# Side-chain replacements in a minibinder against a papain-family peptidase domain

A loop proline, bordered by strands bearing valine, leucine and tyrosine, marks this site on a peptidase C1A papain C-terminal domain-containing protein from Pentapetalae. All structures and effects described here come from computational prediction of the interface, not from measurement.

Target sequence: MVPKNDEEALLKAAANQPVSVALEGTGRDFQLYSGGVFTGDCGNSLTHAATIVGYGTSEEGLNYWLIKNSWGETWGENGYMRIQRNVETQGGLCGIAMKASYPIA

Starting binder, 85 residues: MKKLSKETLKKVKEIAKDYEEVHVVFDPKDSNSNAYVLGRKKGELEFHPLATSKPDDEAAEDLSDKNFKIDIIKLDGRLIITLDR

The predicted pose of the binder on its target:
């Protein structure tokens, strides 16, 4: 179990394994995402699940999480999304840090 | 493809036997980075985190496999290897 609302703890978990997260996936900006680092409007109603499979910093200097979505390869960046990381909101952008977990081997 | 270790590839192929589609995500420019393994079962829409494997110095030279379709996608300097049944 990853501590809630703690993007630093989430980073430590993601450095060691893929991490299941819940997030708000019903927003227009999220559903229309087509590439780049997502910084759009998003709430924290946890309506969707995705998997964190990486993180980094873009060439423009934006920190991001790399997630695999379940909407097929035509959505986002080949079915993946870079979403802004280390935002001021405690639960992270779209609530990504609010309910994170990973399986125990 | 020289940066995905033989041990990681063997582990991924064993995992893929139980899954419809498996993705391996790693940074080919960082020999110490982990490879992230996620998979989707038949009839499911979501990918599940499965495993993390560290690359080693001995890389697999041949990713072809007659039991799987293998695609390679480059995303932000990372490689995503997809194994489909």
């Amino acid at each position: 179990m990853v501590p809630k609302n703690d993007e630093e703890a989430l980073l430590k978990a993601a450095a060691n394994q893929p991490v299941s997260v819940a997030l708000e996936g019903t927003g227009r900006d999220f559903q229309l995402y087509s590439g780049g680092v997502f910084t759009g409007d998003c709430g924290n109603s946890l309506t969707h699940a995705a998997t964190i499979v990486g993180y980094g910093t873009s060439e423009e200097g934006l920190n991001y999480w790399l997630i695999k979505n379940s909407w097929g390869e035509t959505w986002g960046e080949n079915g993946y999304m870079r979403i802004q990381r280390n935002v001021e909101t405690q639960g992270g952008l779209c609530g990504i840090a609010m309910k994170a977990s990973y399986p125990i081997a | 493809m020289k940066k995905l270790s033989k041990e990681t590839l063997k582990k991924v192929k064993e995992i893929a036997k139980d899954y419809e589609e498996v993705h391996v995500v790693f940074d080919p420019k960082d020999s110490n980075s982990n490879a992230y393994v996620l998979g989707r079962k038949k009839g499911e829409l979501e990918f599940h985190p499965l495993a993390t494997s560290k690359p080693d110095d001995e890389a697999a030279e041949d990713l072809s496999d007659k039991n799987f379709k293998i695609d390679i996608i480059k995303l932000d300097g990372r490689l995503i290897i997809t194994l489909d049944r």

The starting binder rests its strands on the site: Tyr36 meets target Pro18, Val25 meets target Val53, and Leu75 and Ile80 meet target Tyr80. Each trial modifies the reference, the best design so far, and is compared with it. Replacements are always in the binder, and carry forward only when the reference changes.

## Trial 1

Changing glutamate 46 to valine has a negative predicted effect. This loop glutamate only grazes target Ala49, yet the variant has no reliable placement. So slight a contact does not explain the result.

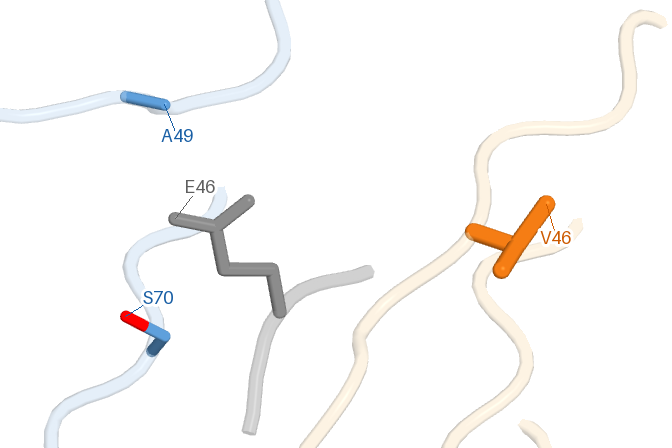
Glutamate 46 to valine near target Ala49 and Ser70, with the old side chain gray, the new one orange and target residues blue. Only one of the repeated predictions is pictured each time, with dashes for its possible hydrogen bonds; the text follows the consensus of the predictions, so the two can differ.

## Trial 2

Asparagine 34 to serine with isoleucine 73 to valine ranks worse. Loop residue Asn34 has no consistent contact, while strand residue Ile73 lies against target Asn78. Shortening the isoleucine may weaken that packing, but either replacement could leave the complex unresolved.

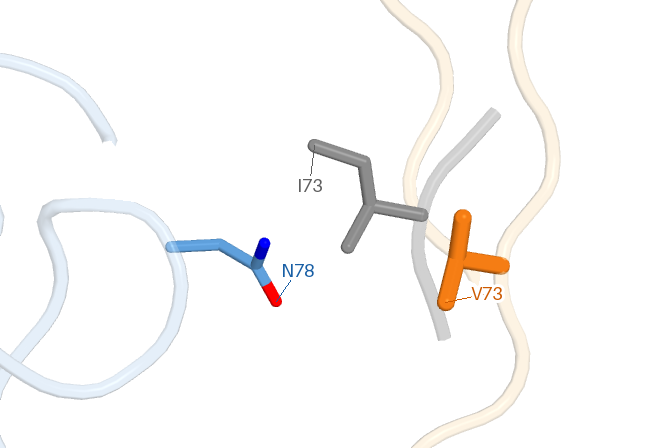
Isoleucine 73 to valine beside target Asn78.

## Trial 3

Histidine 23 to methionine plus proline 49 to isoleucine comes out behind in the prediction. The original strand residues touch target Lys68 and Pro103, respectively. With both rings exchanged for more flexible side chains, no dependable arrangement emerges.

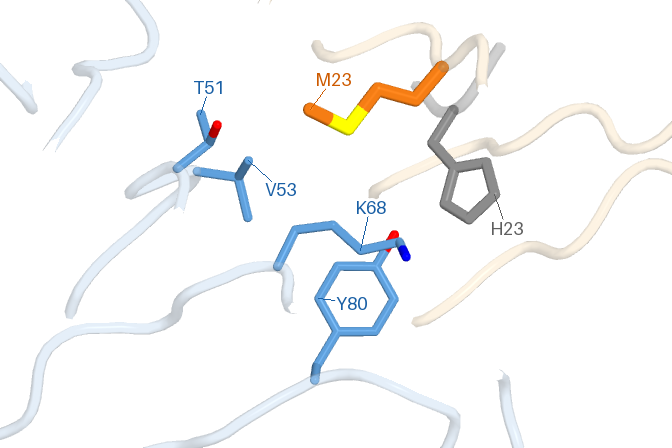
Histidine 23 to methionine near target Lys68 and Tyr80.

## Trial 4

Tyrosine 36 to leucine and phenylalanine 47 to glutamine are together expected to reduce affinity. Strand residue Tyr36 rests on target Pro18, and loop residue Phe47 brushes target Thr51. Losing two aromatic faces may be why the binder's position becomes uncertain.

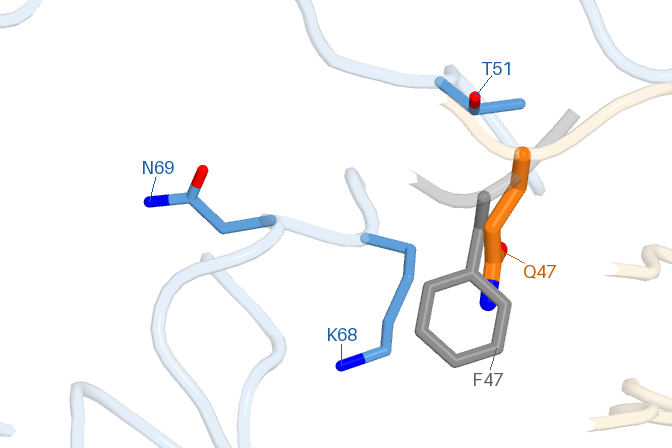
Phenylalanine 47 to glutamine near target Thr51 and Lys68.

## Trial 5

For tyrosine 36 to phenylalanine, the predicted effect is positive. Where tyrosine packs only on target Pro18, phenylalanine also reaches Asn16, Gln17 and Val53. Without a hydroxyl to accommodate, the ring plausibly settles closer. Binder Val25 gains target Tyr80, while binder Pro49 loses target Pro103. This design becomes the reference.

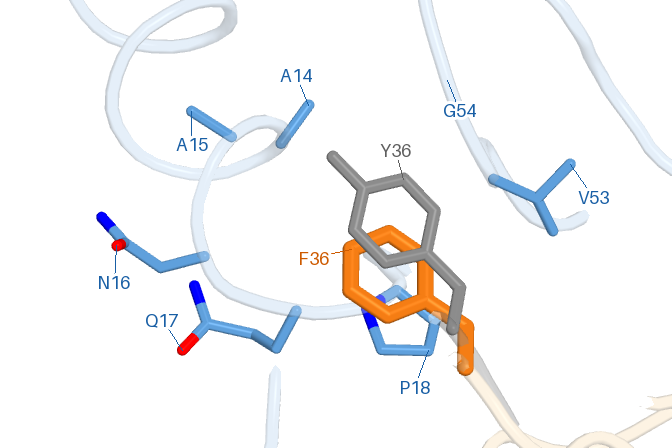
Tyrosine 36 to phenylalanine among target Asn16, Gln17, Pro18 and Val53.

## Trial 6

Leucine 38 to alanine with threonine 52 to aspartate ranks far worse. Both sit on strands: Leu38 spans target Pro18, Val53 and Lys68, while Thr52 skims target residues 16 to 18. No credible complex is found, perhaps because alanine leaves a gap, although the added charge may also matter.

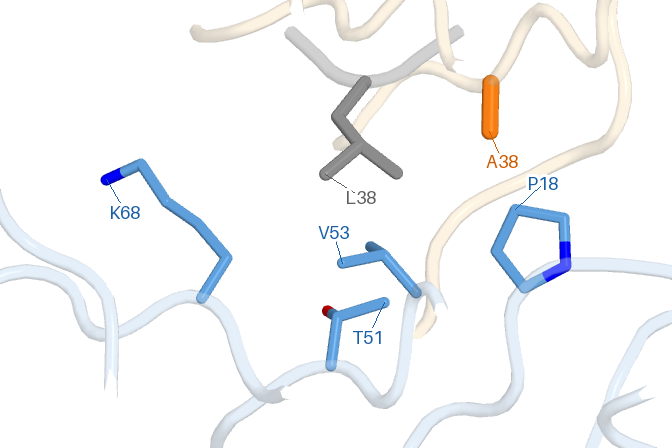
Leucine 38 to alanine facing target Pro18, Val53 and Lys68.

## Trial 7

Changing phenylalanine 47 to isoleucine has a strongly negative predicted effect. In the reference, Phe47 lies against target Lys68 and hydrogen-bonds through its backbone to target Thr51. The variant lacks a clear placement. Isoleucine branches next to the backbone, which may disturb this loop's shape.

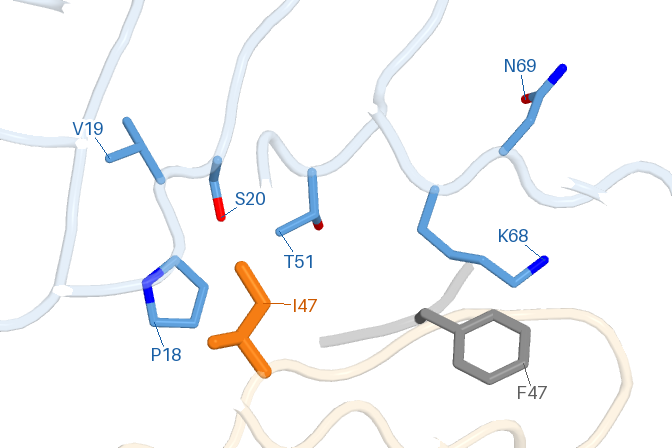
Phenylalanine 47 to isoleucine near target Thr51 and Lys68.

## Trial 8

Valine 25 to isoleucine plus glutamate 46 to aspartate leaves the ranking essentially unchanged. On its strand, Ile25 keeps valine's contacts with target Val53 and Tyr80. Asp46 turns a glancing contact with target Ser70 into a hydrogen bond, but binder Leu38 loses target Pro18, possibly offsetting it. The reference stands.

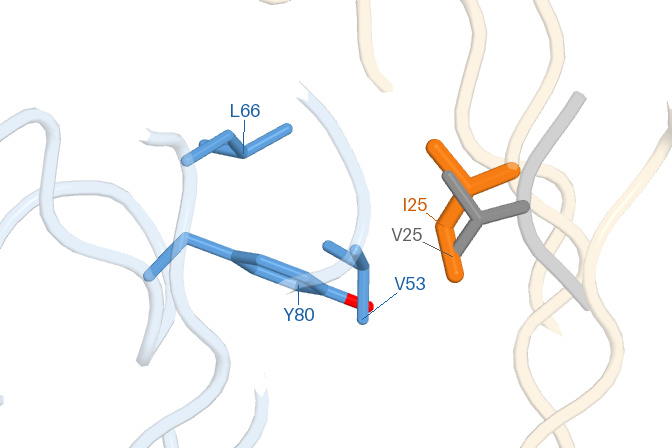
Valine 25 to isoleucine beside target Val53 and Tyr80.

## Trial 9

Phenylalanine 47 to leucine with arginine 78 to tyrosine comes out about level. Leu47 still touches target Lys68 but lacks the backbone bond to target Thr51. Strand residue Tyr78 keeps arginine's contact with target Leu66 and its bond to the Tyr55 backbone, and adds packing on Gly54 and Tyr55.

Elsewhere, new hydrogen bonds accompany lost packing by binder Leu38 and Leu75, and binder Asp76 nears the like-charged target Glu59. Gains and losses may cancel, and neither replacement is kept.

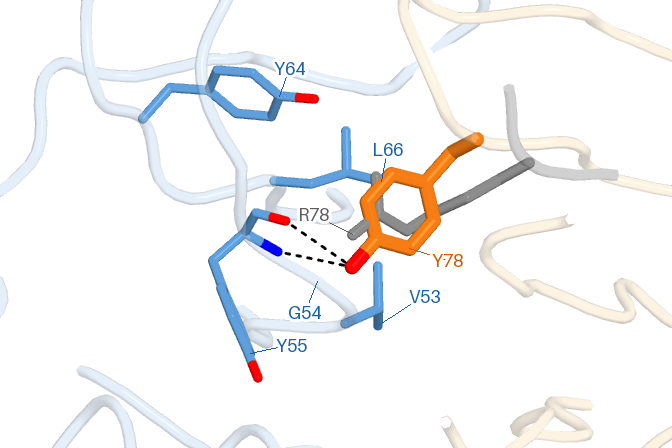
Arginine 78 to tyrosine near target Gly54, Tyr55 and Leu66.

## Trial 10

Phenylalanine 36 to arginine is expected to reduce affinity. The binder adopts a different orientation, trading the ring's packing around target Pro18 and Val53 for a hydrogen bond to the target Asn16 backbone. A flexible, charged chain seems a poor substitute on this partly nonpolar patch.

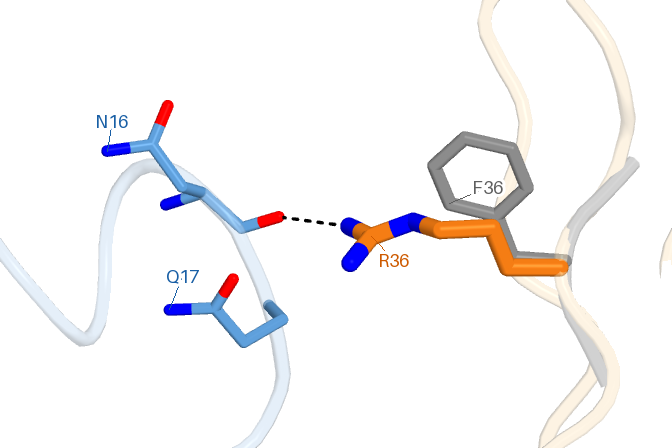
Phenylalanine 36 to arginine near target Asn16 and Gln17.

## Trial 11

Leucine 45 to isoleucine with isoleucine 80 to lysine falls far behind in the prediction. Loop residue Leu45 hardly reaches target Ser70, whereas strand residue Ile80 rests on target Tyr80. Placing a charge at that hydrophobic contact is a plausible, though unisolated, reason the complex becomes ill-defined.

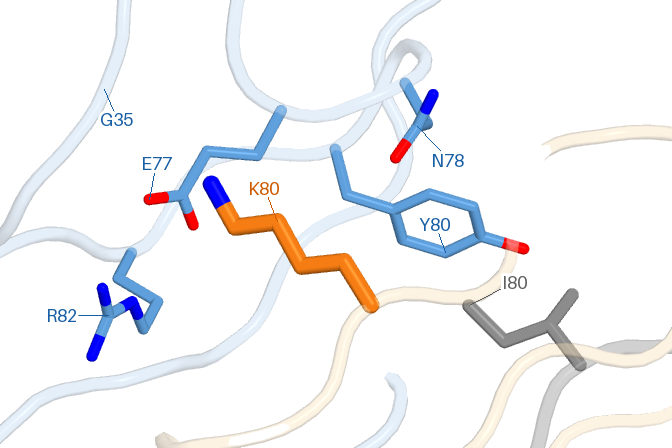
Isoleucine 80 to lysine near target Tyr80 and Arg82.

## Trial 12

The predicted effect of phenylalanine 36 to isoleucine plus arginine 78 to leucine is strongly negative. The pair removes both the ring on target Pro18 and the side chain that bonds to the target Tyr55 backbone. The binder finds no settled position, perhaps because smaller aliphatic groups cover these patches poorly.

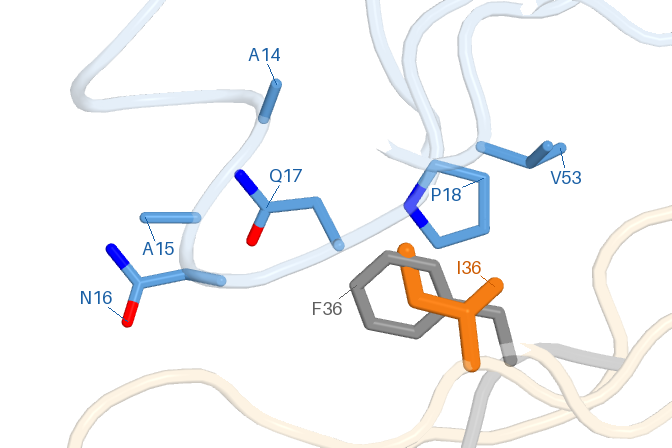
Phenylalanine 36 to isoleucine near target Asn16, Pro18 and Val53.

## Trial 13

Leucine 38 to aspartate with isoleucine 73 to threonine ranks much worse. Polar groups replace the hydrocarbon against target Pro18, Val53 and Lys68, and against target Asn78, leaving no trustworthy placement. Aspartate could in principle pair with Lys68, but burying it beside proline and valine is probably costly.

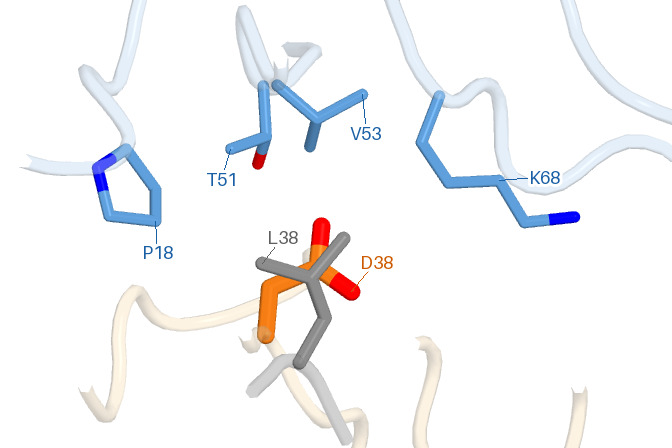
Leucine 38 to aspartate facing target Pro18, Val53 and Lys68.

## Trial 14

Leucine 45 to tyrosine and leucine 75 to arginine are together expected to reduce affinity sharply. Leu45 is peripheral, but strand residue Leu75 nestles among target Leu66, Glu77 and Tyr80. The interface becomes uncertain despite the nearby glutamate, suggesting, without proving, that position 75 needs nonpolar packing.

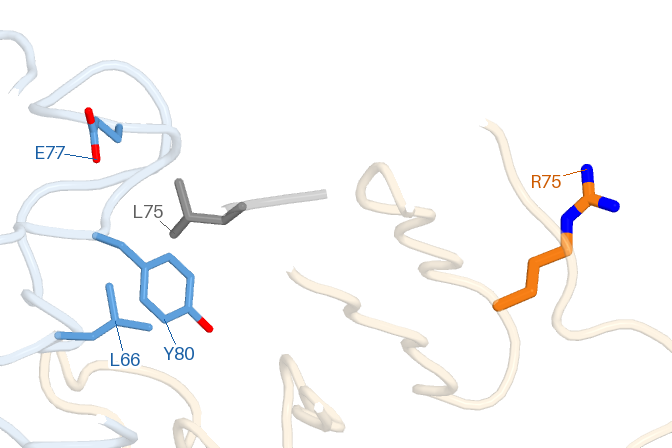
Leucine 75 to arginine among target Leu66, Glu77 and Tyr80.

## Trial 15

Leucine 38 to alanine, now with isoleucine 80 to leucine, comes out far behind. The replacements shorten the side chain over target Pro18 and Val53 and reshape the one on target Tyr80, and no convincing complex results. Both Ala38 variants fare badly, which implicates the truncation, although neither isolates it.

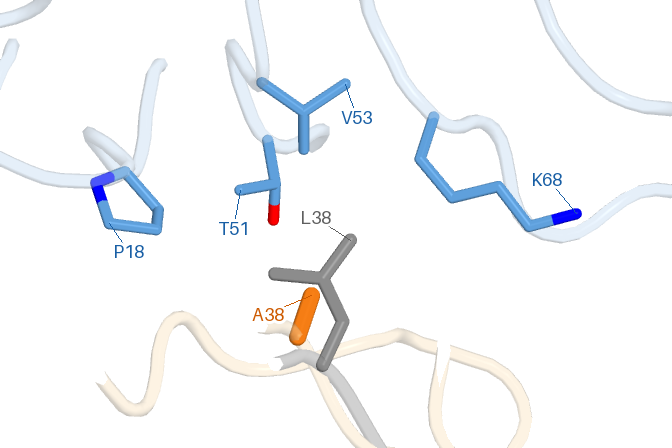
Leucine 38 to alanine near target Pro18, Thr51 and Val53.

## Trial 16

Proline 49 to glutamate ranks far worse. In the reference, this proline fits against target Pro18 and Thr51; with glutamate, the binder cannot be placed reliably. Losing a compact, rigid ring and introducing a charge could both contribute.

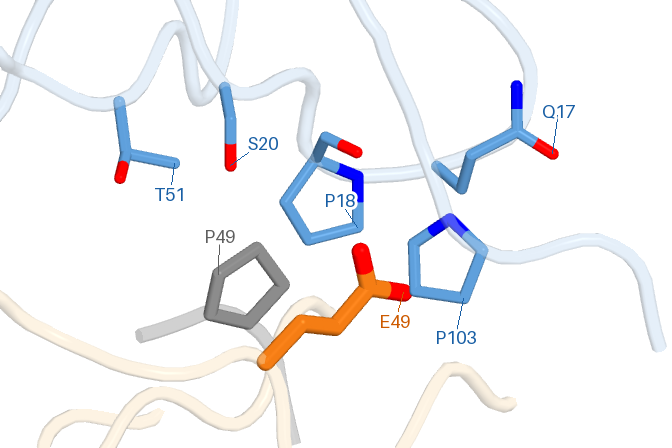
Proline 49 to glutamate near target Pro18, Thr51 and Pro103.

## Trial 17

Phenylalanine 36 to tyrosine with leucine 75 to phenylalanine has a large negative predicted effect. The first restores the less favored ring at target Pro18, and the second adds bulk against target Leu66 and Tyr80. The starting design docks with Tyr36, so crowding at position 75 may explain why this variant has no clear orientation.

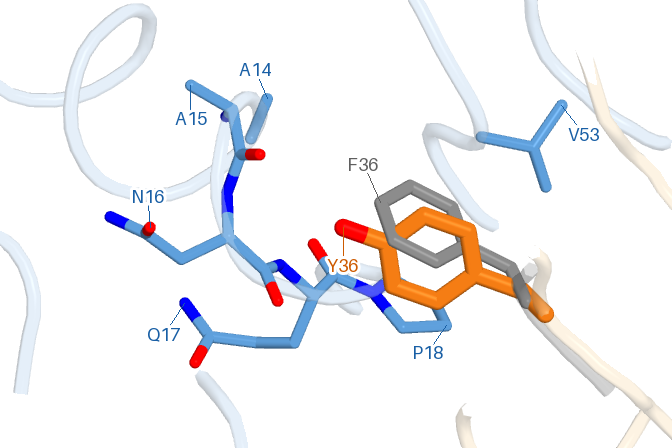
Phenylalanine 36 to tyrosine near target Asn16, Pro18 and Val53.

## Trial 18

Glycine 77 to lysine with arginine 78 to phenylalanine comes out ahead in the prediction. Loop position 77, previously without steady contact, takes over arginine's role of bonding to the target Tyr55 backbone. Phe78 keeps target Leu66 and adds Gly54 and Tyr64.

Binder Leu75 gains target Arg82, although binder Leu38 loses target Lys68 and binder Phe47 loses its backbone bond. Sharing hydrogen bonding and packing between two neighbors may account for the gain. Both replacements enter the reference.

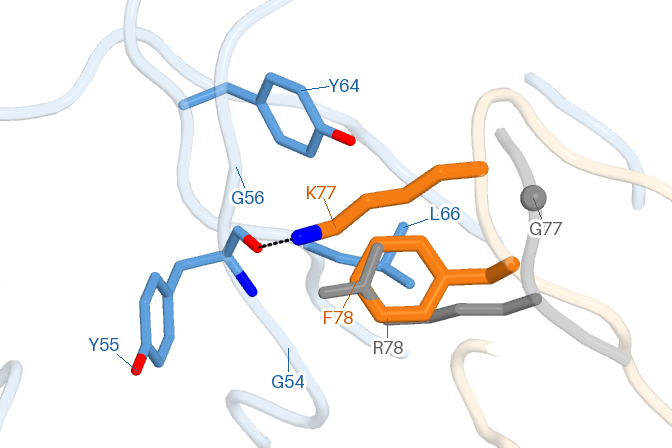
Glycine 77 to lysine and arginine 78 to phenylalanine near target Gly54, Tyr55, Tyr64 and Leu66.

## Trial 19

Leucine 38 to isoleucine plus aspartate 84 to lysine is expected to enhance affinity. Ile38 keeps target Pro18 and Val53 and recovers Lys68. Strand position 84, where aspartate makes no consistent contact, now forms a salt bridge with target Glu73. Either change could supply the benefit.

Binder His23 gains target Lys68, binder Phe36 reaches target Ala14, and the Phe47 backbone bond returns. Binder Val25 and Asp76 lose target Tyr80 and Arg82, respectively. Both replacements are kept.

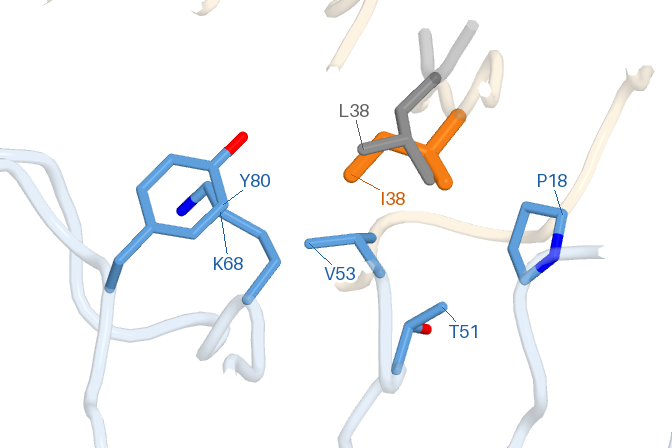
Leucine 38 to isoleucine facing target Pro18, Val53 and Lys68.

## What the target favors

The design from trial 19 is the best overall, ranking far above the start with a confidently predicted interface. It carries Phe36, Ile38, Lys77, Phe78 and Lys84.

Final binder: MKKLSKETLKKVKEIAKDYEEVHVVFDPKDSNSNAFVIGRKKGELEFHPLATSKPDDEAAEDLSDKNFKIDIIKLDKFLIITLKR

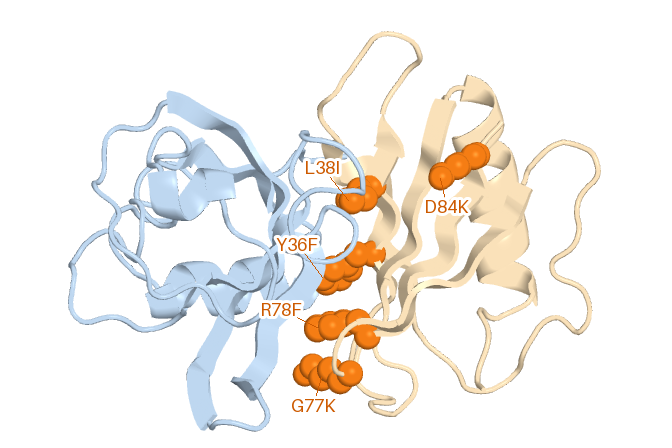
The final complex, with the target pale blue, the binder pale orange and side chains that differ from the start as orange spheres.

The predictions favor close hydrophobic coverage of two patches. Around target Pro18, Val53 and Lys68, they favor phenylalanine at binder position 36, isoleucine or leucine at 38 and proline at 49, supported by Val25 and Phe47. Around target Tyr64, Leu66 and Tyr80, they favor binder Leu75, Phe78 and Ile80.

Polar contacts complete the modelled interface: binder His23 bonds to target Tyr80, Thr52 to the target Asn16 backbone, Asp76 to target Tyr64 and Lys77 to the target Tyr55 backbone, while Lys84 pairs with target Glu73.

Single replacements argue against tyrosine or arginine at binder position 36, valine at 46, isoleucine at 47 and glutamate at 49. Paired replacements suggest, less firmly, avoiding truncation at 38, extra bulk at 75, and charge at 38, 75 or 80, even when an opposite charge lies nearby.